Student: The target is the DUF4440 domain-containing protein from Psychromicrobium lacuslunae: MSAVVERFLSAFVSGTEAAQRAELLREVLLPEAIIVRTCGQQPAIYSVEEFIAPRIELLSSGRFENFREWLVSSQIEVFGDIAQAWCRYSKSWTEAGEEHLEHGMKTVHLIRTGDEWRISAMAWDDERSGLKIPDFQPRDPAIA
The starting minibinder is: SDDDELDAFLDRFLEEYSDNRELIFELAIIVKRAMRRGNFDDETRRIMERVYDRLLDFLAPFA

Predicted complex (target, then binder):
Amino acid sequence: MSAVVERFLSAFVSGTEAAQRAELLREVLLPEAIIVRTCGQQPAIYSVEEFIAPRIELLSSGRFENFREWLVSSQIEVFGDIAQAWCRYSKSWTEAGEEHLEHGMKTVHLIRTGDEWRISAMAWDDERSGLKIPDFQPRDPAIA
Amino acid sequence: SDDDELDAFLDRFLEEYSDNRELIFELAIIVKRAMRRGNFDDETRRIMERVYDRLLDFLAPFA
């Protein structure tokens, strides 16, 4: 189950490989999946292609260097062919010569179809002034 | 200024078409292709880059 979320997060890379890695997103998302961004603003609700295509264009644009996202931890509940994951994640990149590191939460709903688990819905929010992940000590992958 | 007029137009455009992300994305790609294939002066290219960046920032906010 966490492997599906890890595959989702691993798809976001900057550079010429961005379009190829986007196929991972189409593999792990149901075609009718709903993706929601809140991040301190009015919720933005995306279909799969509304989410993927502009992000691939942006990630391949040359504005970002060394873009990556990774799963820090998750809590997963499974019953039959449904599951949910409460995920702590991080992302990092360089933009205009400045390094960025941000943290957030994703809630992920998964459905098993045949022998595969796929994402049916997800939403995310990121840390900001006044909103911090409780009991969160993110490990720096370069030091671990 | 010309940038202020462009920004005001883009604000109105994005507000009016905010529910049609496919249209906004198709427009961004048209602008990108025109920049790569056209023989535009530097000021026109700068304006096109500004349009392209604004449309993508609307569609895929990372902040």

Tutor: All structures and outcomes here are computed, with each substitution's effect inferred from a predicted interface rather than measured.

Student: The first trial changes the binder's Y to L at position 52, L to M at 56, P to E at 61 and F to Y at 62. What happens?

Tutor: It is a large predicted loss, so the starting design remains the incumbent. In helix 3, Y52 hydrogen-bonds to target E57 and L56 lies against target E57 and L58. In the tail, P61 touches target R37, and F62 sits among target R55, L58, L59 and F67. The variant has no reliable pose, so no single substitution can be blamed.

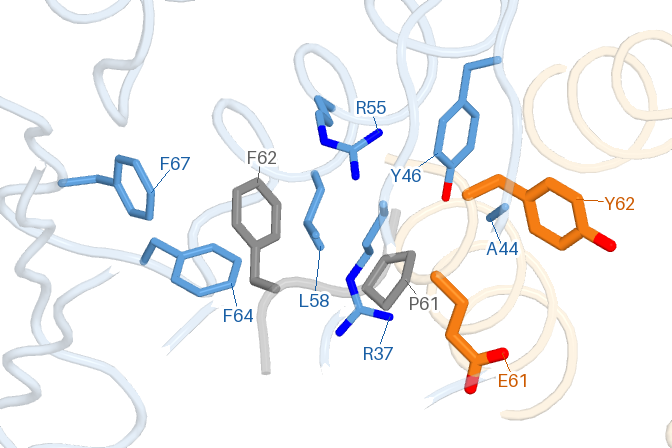
F to Y at 62 and P to E at 61, overlaid on the earlier pose near target R37, R55 and F67, with old side chains gray, new ones orange and target residues blue. These views use one predicted model apiece and draw its polar contacts as dashes; the discussion ignores those that don't recur across predictions.

Student: What about D to L at position 53, D to Y at 57 and L to V at 59, all in helix 3?

Tutor: They come out ahead in the prediction and form the new incumbent. D53 only grazed target R63, whereas L53 rests on it and on target S61. Y57 trades a salt bridge with R63 for contact with target L58 and F64. V59's backbone hydrogen-bonds to target Y46, where the leucine touched target P54. Covering nonpolar surface may help, but the pose also shifts, and the credit cannot be divided.

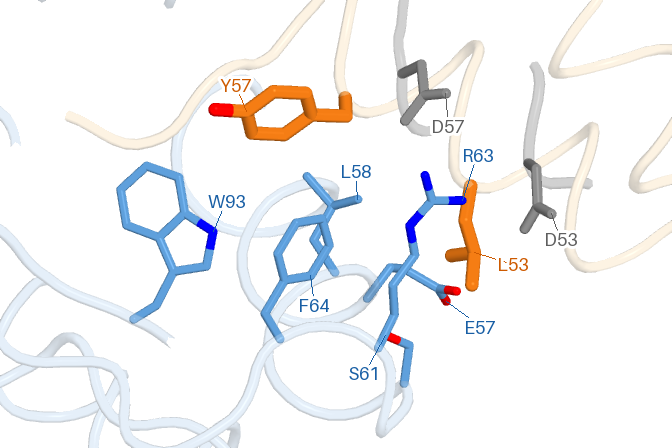
D to Y at 57 and D to L at 53, with target L58, S61, R63 and F64.

Student: And A to T at position 60?

Tutor: Predicted binding is far weaker. A60, at the end of helix 3, sits against target P54, and with threonine no dependable pose emerges. The branched side chain may be hard to accommodate in this incumbent.

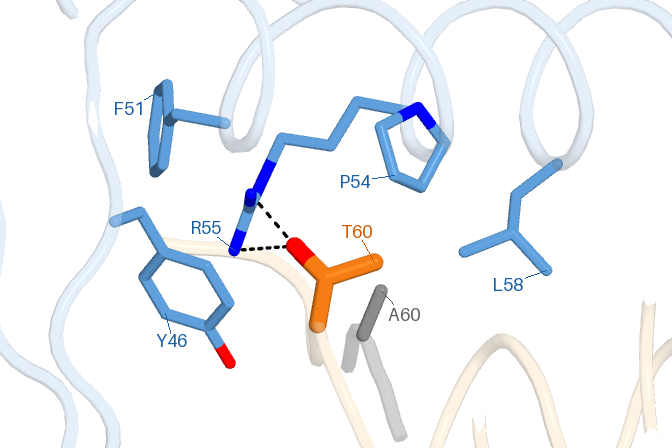
A to T at 60, with target Y46, P54, R55 and L58.

Student: Next come L to S at position 53, A to L at 60 and A to W at 63.

Tutor: The prediction puts them far behind, with no credible placement. L53 lay on target S61 and R63, and A60 on target P54. The terminal A63 touched target F51 and W124, its backbone bonding to target Y89 and K106. Crowding at either alanine site is plausible, as is losing leucine's contact.

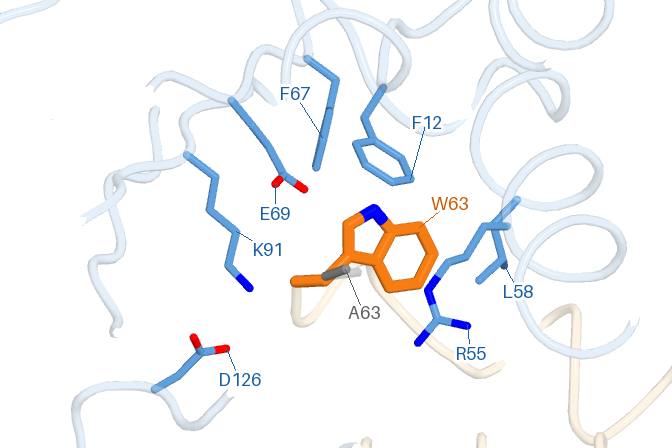
A to W at 63, with target F12, R55, F67 and K91.

Student: How does A to D at position 60 fare?

Tutor: It brings a large predicted loss. Alanine's contact with target P54 gives way to an unresolved pose. Pressing a charge against a proline ring is probably costly.

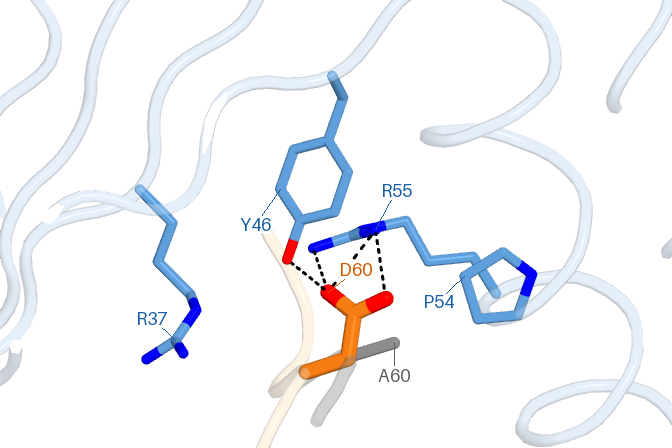
A to D at 60, with target R37, Y46, P54 and R55.

Student: What does P to G at position 61 do?

Tutor: It gives a predicted gain and is carried forward. Glycine gives up proline's contact with target R37 but keeps the backbone hydrogen bond to target R55. Binder R21 regains a starting bond to the backbone of target I45, and binder F25 settles onto target A53 and P54, though some helix 3 contacts go. A more flexible tail may let helix 2 seat better.

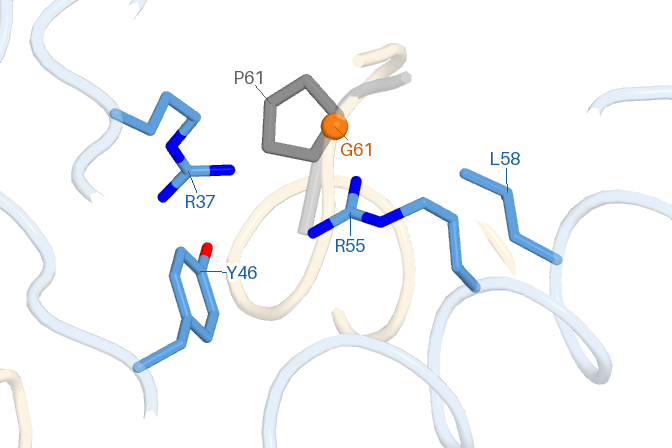
P to G at 61, with target R37, Y46, R55 and L58.

Student: Suppose we take Y back to D at position 57.

Tutor: That falls far behind in the prediction. Y57's backbone bonded to target R37, while D57 loses that bond and only brushes target L58 and F64. Binder R21 also lets go of target I45. A short, charged side chain seems a poor match for those hydrophobic neighbours.

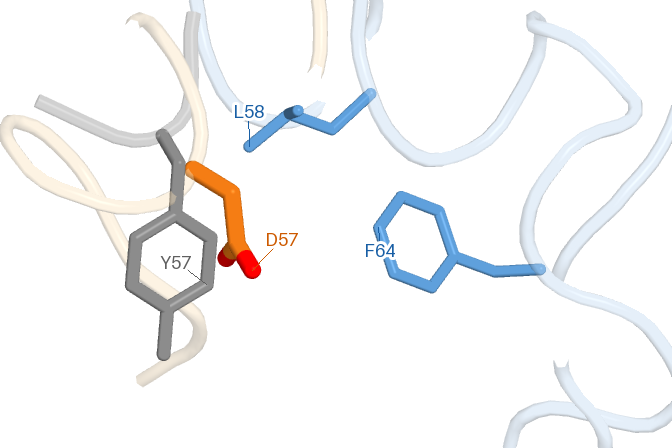
Y to D at 57, with target L58 and F64.

Student: How about K to H at position 32, L to D at 53 and A to I at 63?

Tutor: Predicted binding is much weaker, and the pose is uncertain. K32, in helix 2, formed a salt bridge with target E57, which a shorter, mostly neutral histidine would struggle to keep. L53 touched target R63, and A63 nestled among target F12, F51, R55 and W124. Any of the substitutions could be responsible.

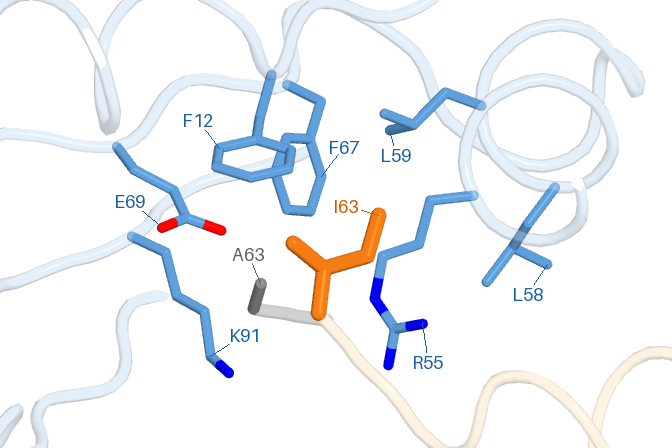
A to I at 63, with target F12, R55, L58 and F67.

Student: Then E to S at position 49, A to K at 60 and F to L at 62?

Tutor: The result is a large predicted loss. Position 49 makes no stable target contact either way. K60 reaches target Y46 but loses alanine's backbone bond to target R37. L62 keeps the hydrophobic contacts with target L58, L59, F64 and F67, but drops those with target K91, W93 and W124. Binder F25 also leaves target A53 and P54, so the damage may be spread out.

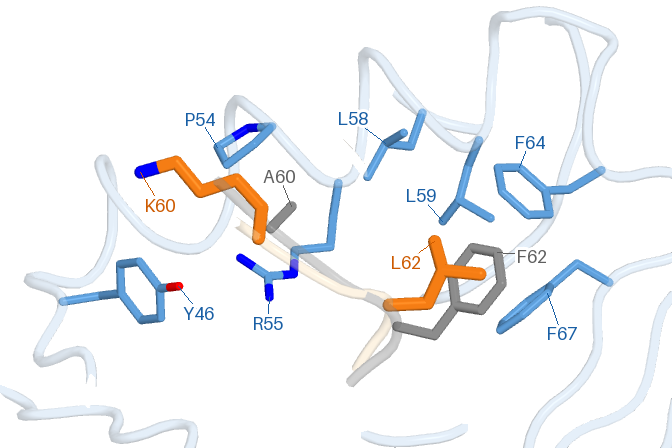
F to L at 62 and A to K at 60, with target Y46, P54, L58 and F67.

Student: The next trial has I to V at position 29, L to F at 56, V to Y at 59 and A to P at 60.

Tutor: It ends up far behind in the prediction, without a trustworthy pose. I29 and L56 flanked target E57, while V59 and A60 lay on target P54 and bonded to the target through their backbones. Proline could distort that helix end and the aromatic rings could crowd it, but neither effect is isolated.

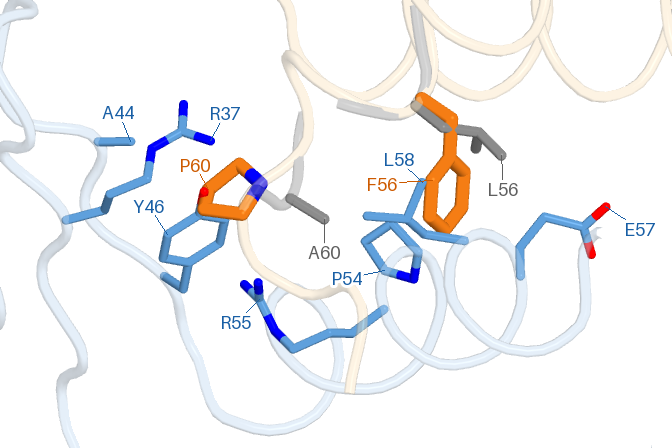
A to P at 60 and L to F at 56, overlaid on the earlier pose near target P54, R55, E57 and L58.

Student: And L to F at position 56, F to Y at 58 and V to I at 59?

Tutor: Predicted binding is weaker. F56 adds contact with target P54, while Y58 and I59 keep their backbone bonds to target R37 and Y46, respectively. However, binder F25 and Y52 both lose target E57. The added bulk may push them away.

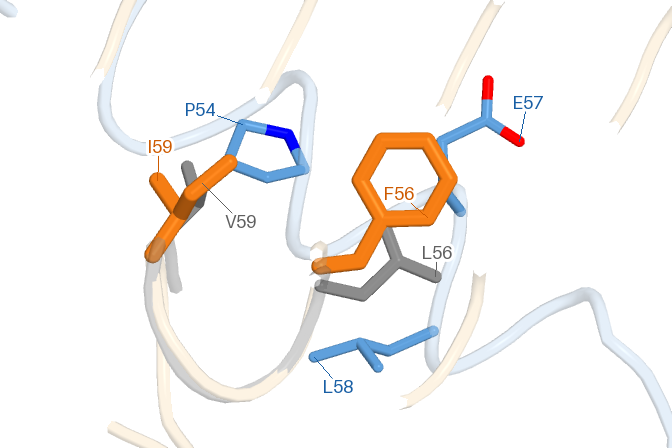
L to F at 56 and V to I at 59, with target P54, E57 and L58.

Student: What comes of R to T at position 21?

Tutor: A large predicted loss. From helix 2, arginine stretches along target A44 and Y46 and hydrogen-bonds to the backbone of target I45. Threonine makes no lasting contact, presumably because it is too short to reach that strand.

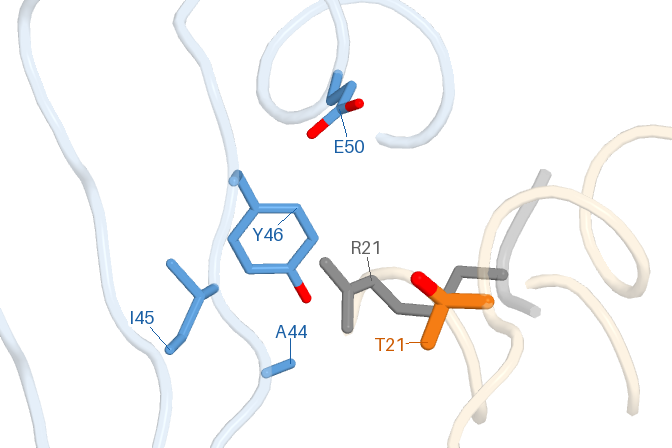
R to T at 21, with target A44, I45, Y46 and E50.

Student: Now R to E at position 36, Y to R at 52, A to T at 60 and A to P at 63.

Tutor: This set comes out ahead in the prediction and becomes the incumbent. Position 36 has no consistent target contact before or after. R52 replaces tyrosine's hydrogen bond to target E57 with a salt bridge. T60 adds contact with target L58, though its backbone loses target R37. P63 leaves alanine's site to lie on target W93 and bond to target K91 through its backbone. Binder Y57 now meets target L58, F64 and E95. No substitution earns the credit alone. Threonine at 60 lost by itself earlier, so its effect appears to depend on its neighbours.

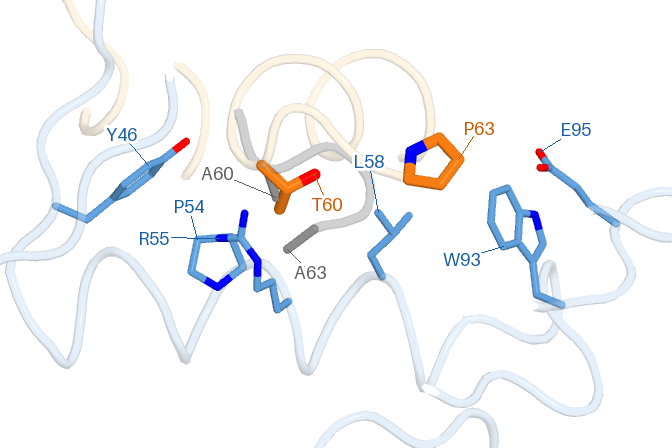
A to P at 63 and A to T at 60, with the old binder overlaid on the new pose near target P54, L58 and W93.

Student: What does Y to D at position 57 do in this incumbent?

Tutor: Predicted binding is far weaker, and no convincing pose remains. Tyrosine's ring covered target L58 and F64, and the residue hydrogen-bonded to target R63 and E95. Aspartate cannot provide that cover, and its charge may repel E95.

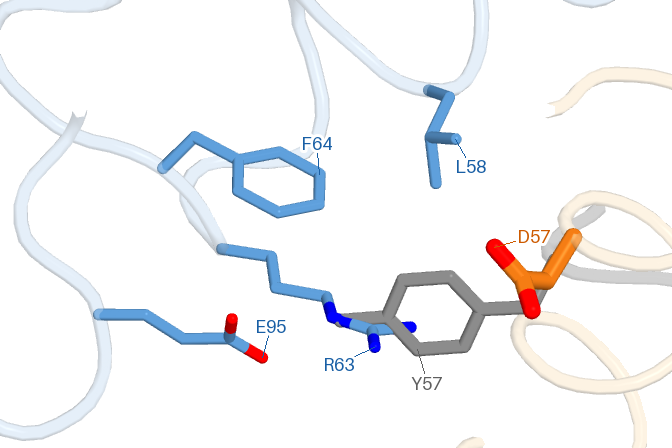
Y to D at 57, with target L58, R63, F64 and E95.

Student: And F to G at position 62?

Tutor: That is a predicted gain, and the substitution is kept. Phenylalanine lay against target L58, F64 and F67, whereas glycine makes a backbone bond to target R55. Binder P63 moves onto L58 and F64, and binder T60's backbone bonds to target R37. The flexible tail apparently lets proline take over the hydrophobic patch.

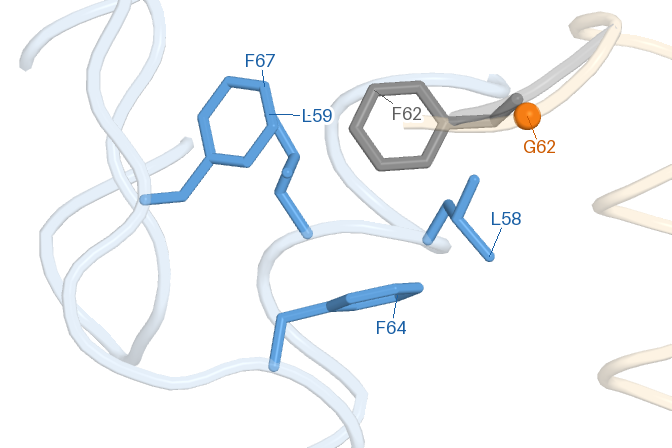
F to G at 62, with target L58, L59, F64 and F67.

Student: What about V to L at position 59?

Tutor: The prediction is essentially unchanged, so valine stays. Both residues touch target P54 and bond through the backbone to target Y46. Gains elsewhere, including a salt bridge from binder R21 to target E50, seem to offset losses such as binder T60's bond to target R37.

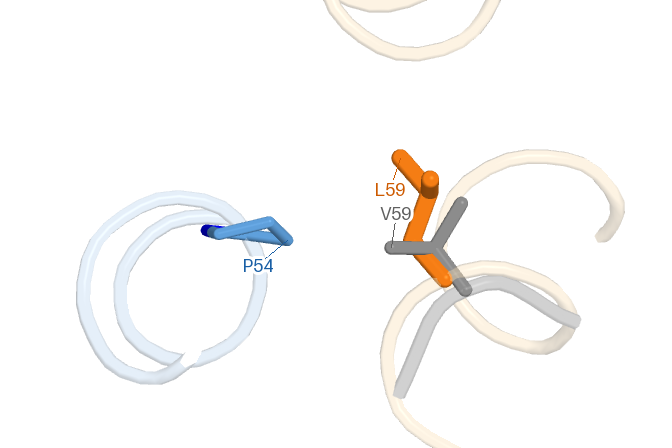
V to L at 59, with target P54.

Student: Which design is best overall, and what does this target want?

Tutor: The incumbent from trial 15 is far ahead of the start in predicted binding, with a confidently modelled interface: SDDDELDAFLDRFLEEYSDNRELIFELAIIVKRAMERGNFDDETRRIMERVRLRLLYFVTGGP

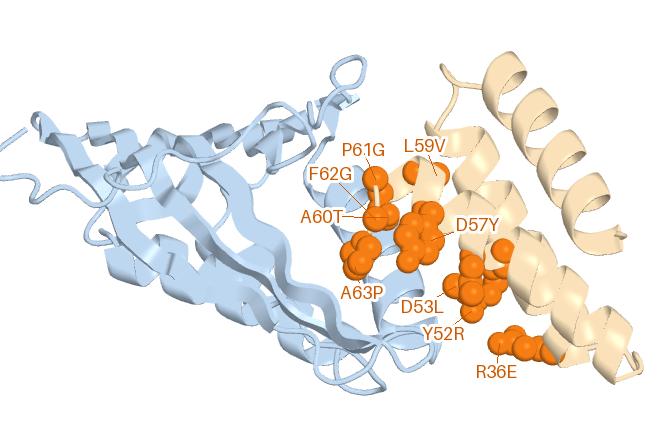
The final complex, with the target pale blue, the binder pale orange and side chains that differ from the start as orange spheres.

Tutor: The predictions favor a long arginine at binder position 21 to reach target A44 to Y46, and tyrosine at 57 to cover target L58 and F64 while bonding to E95. Both suffer when singly replaced by a short side chain.

With less direct evidence, they favor positive K32 and R52 beside target E57, and nonpolar F25, I29, L53 and L56 along the target's surface from A53 to R63. Binder position 59 accepts valine or leucine against target P54. The tail does best with glycines at 61 and 62, leaving P63 on target L58, F64, F67 and W93.

They argue against aspartate at binder positions 57 and 60 and, more tentatively, against added bulk at 56, 60 or 63. Threonine at 60 is favored only alongside the substitutions that accompany it in the best design.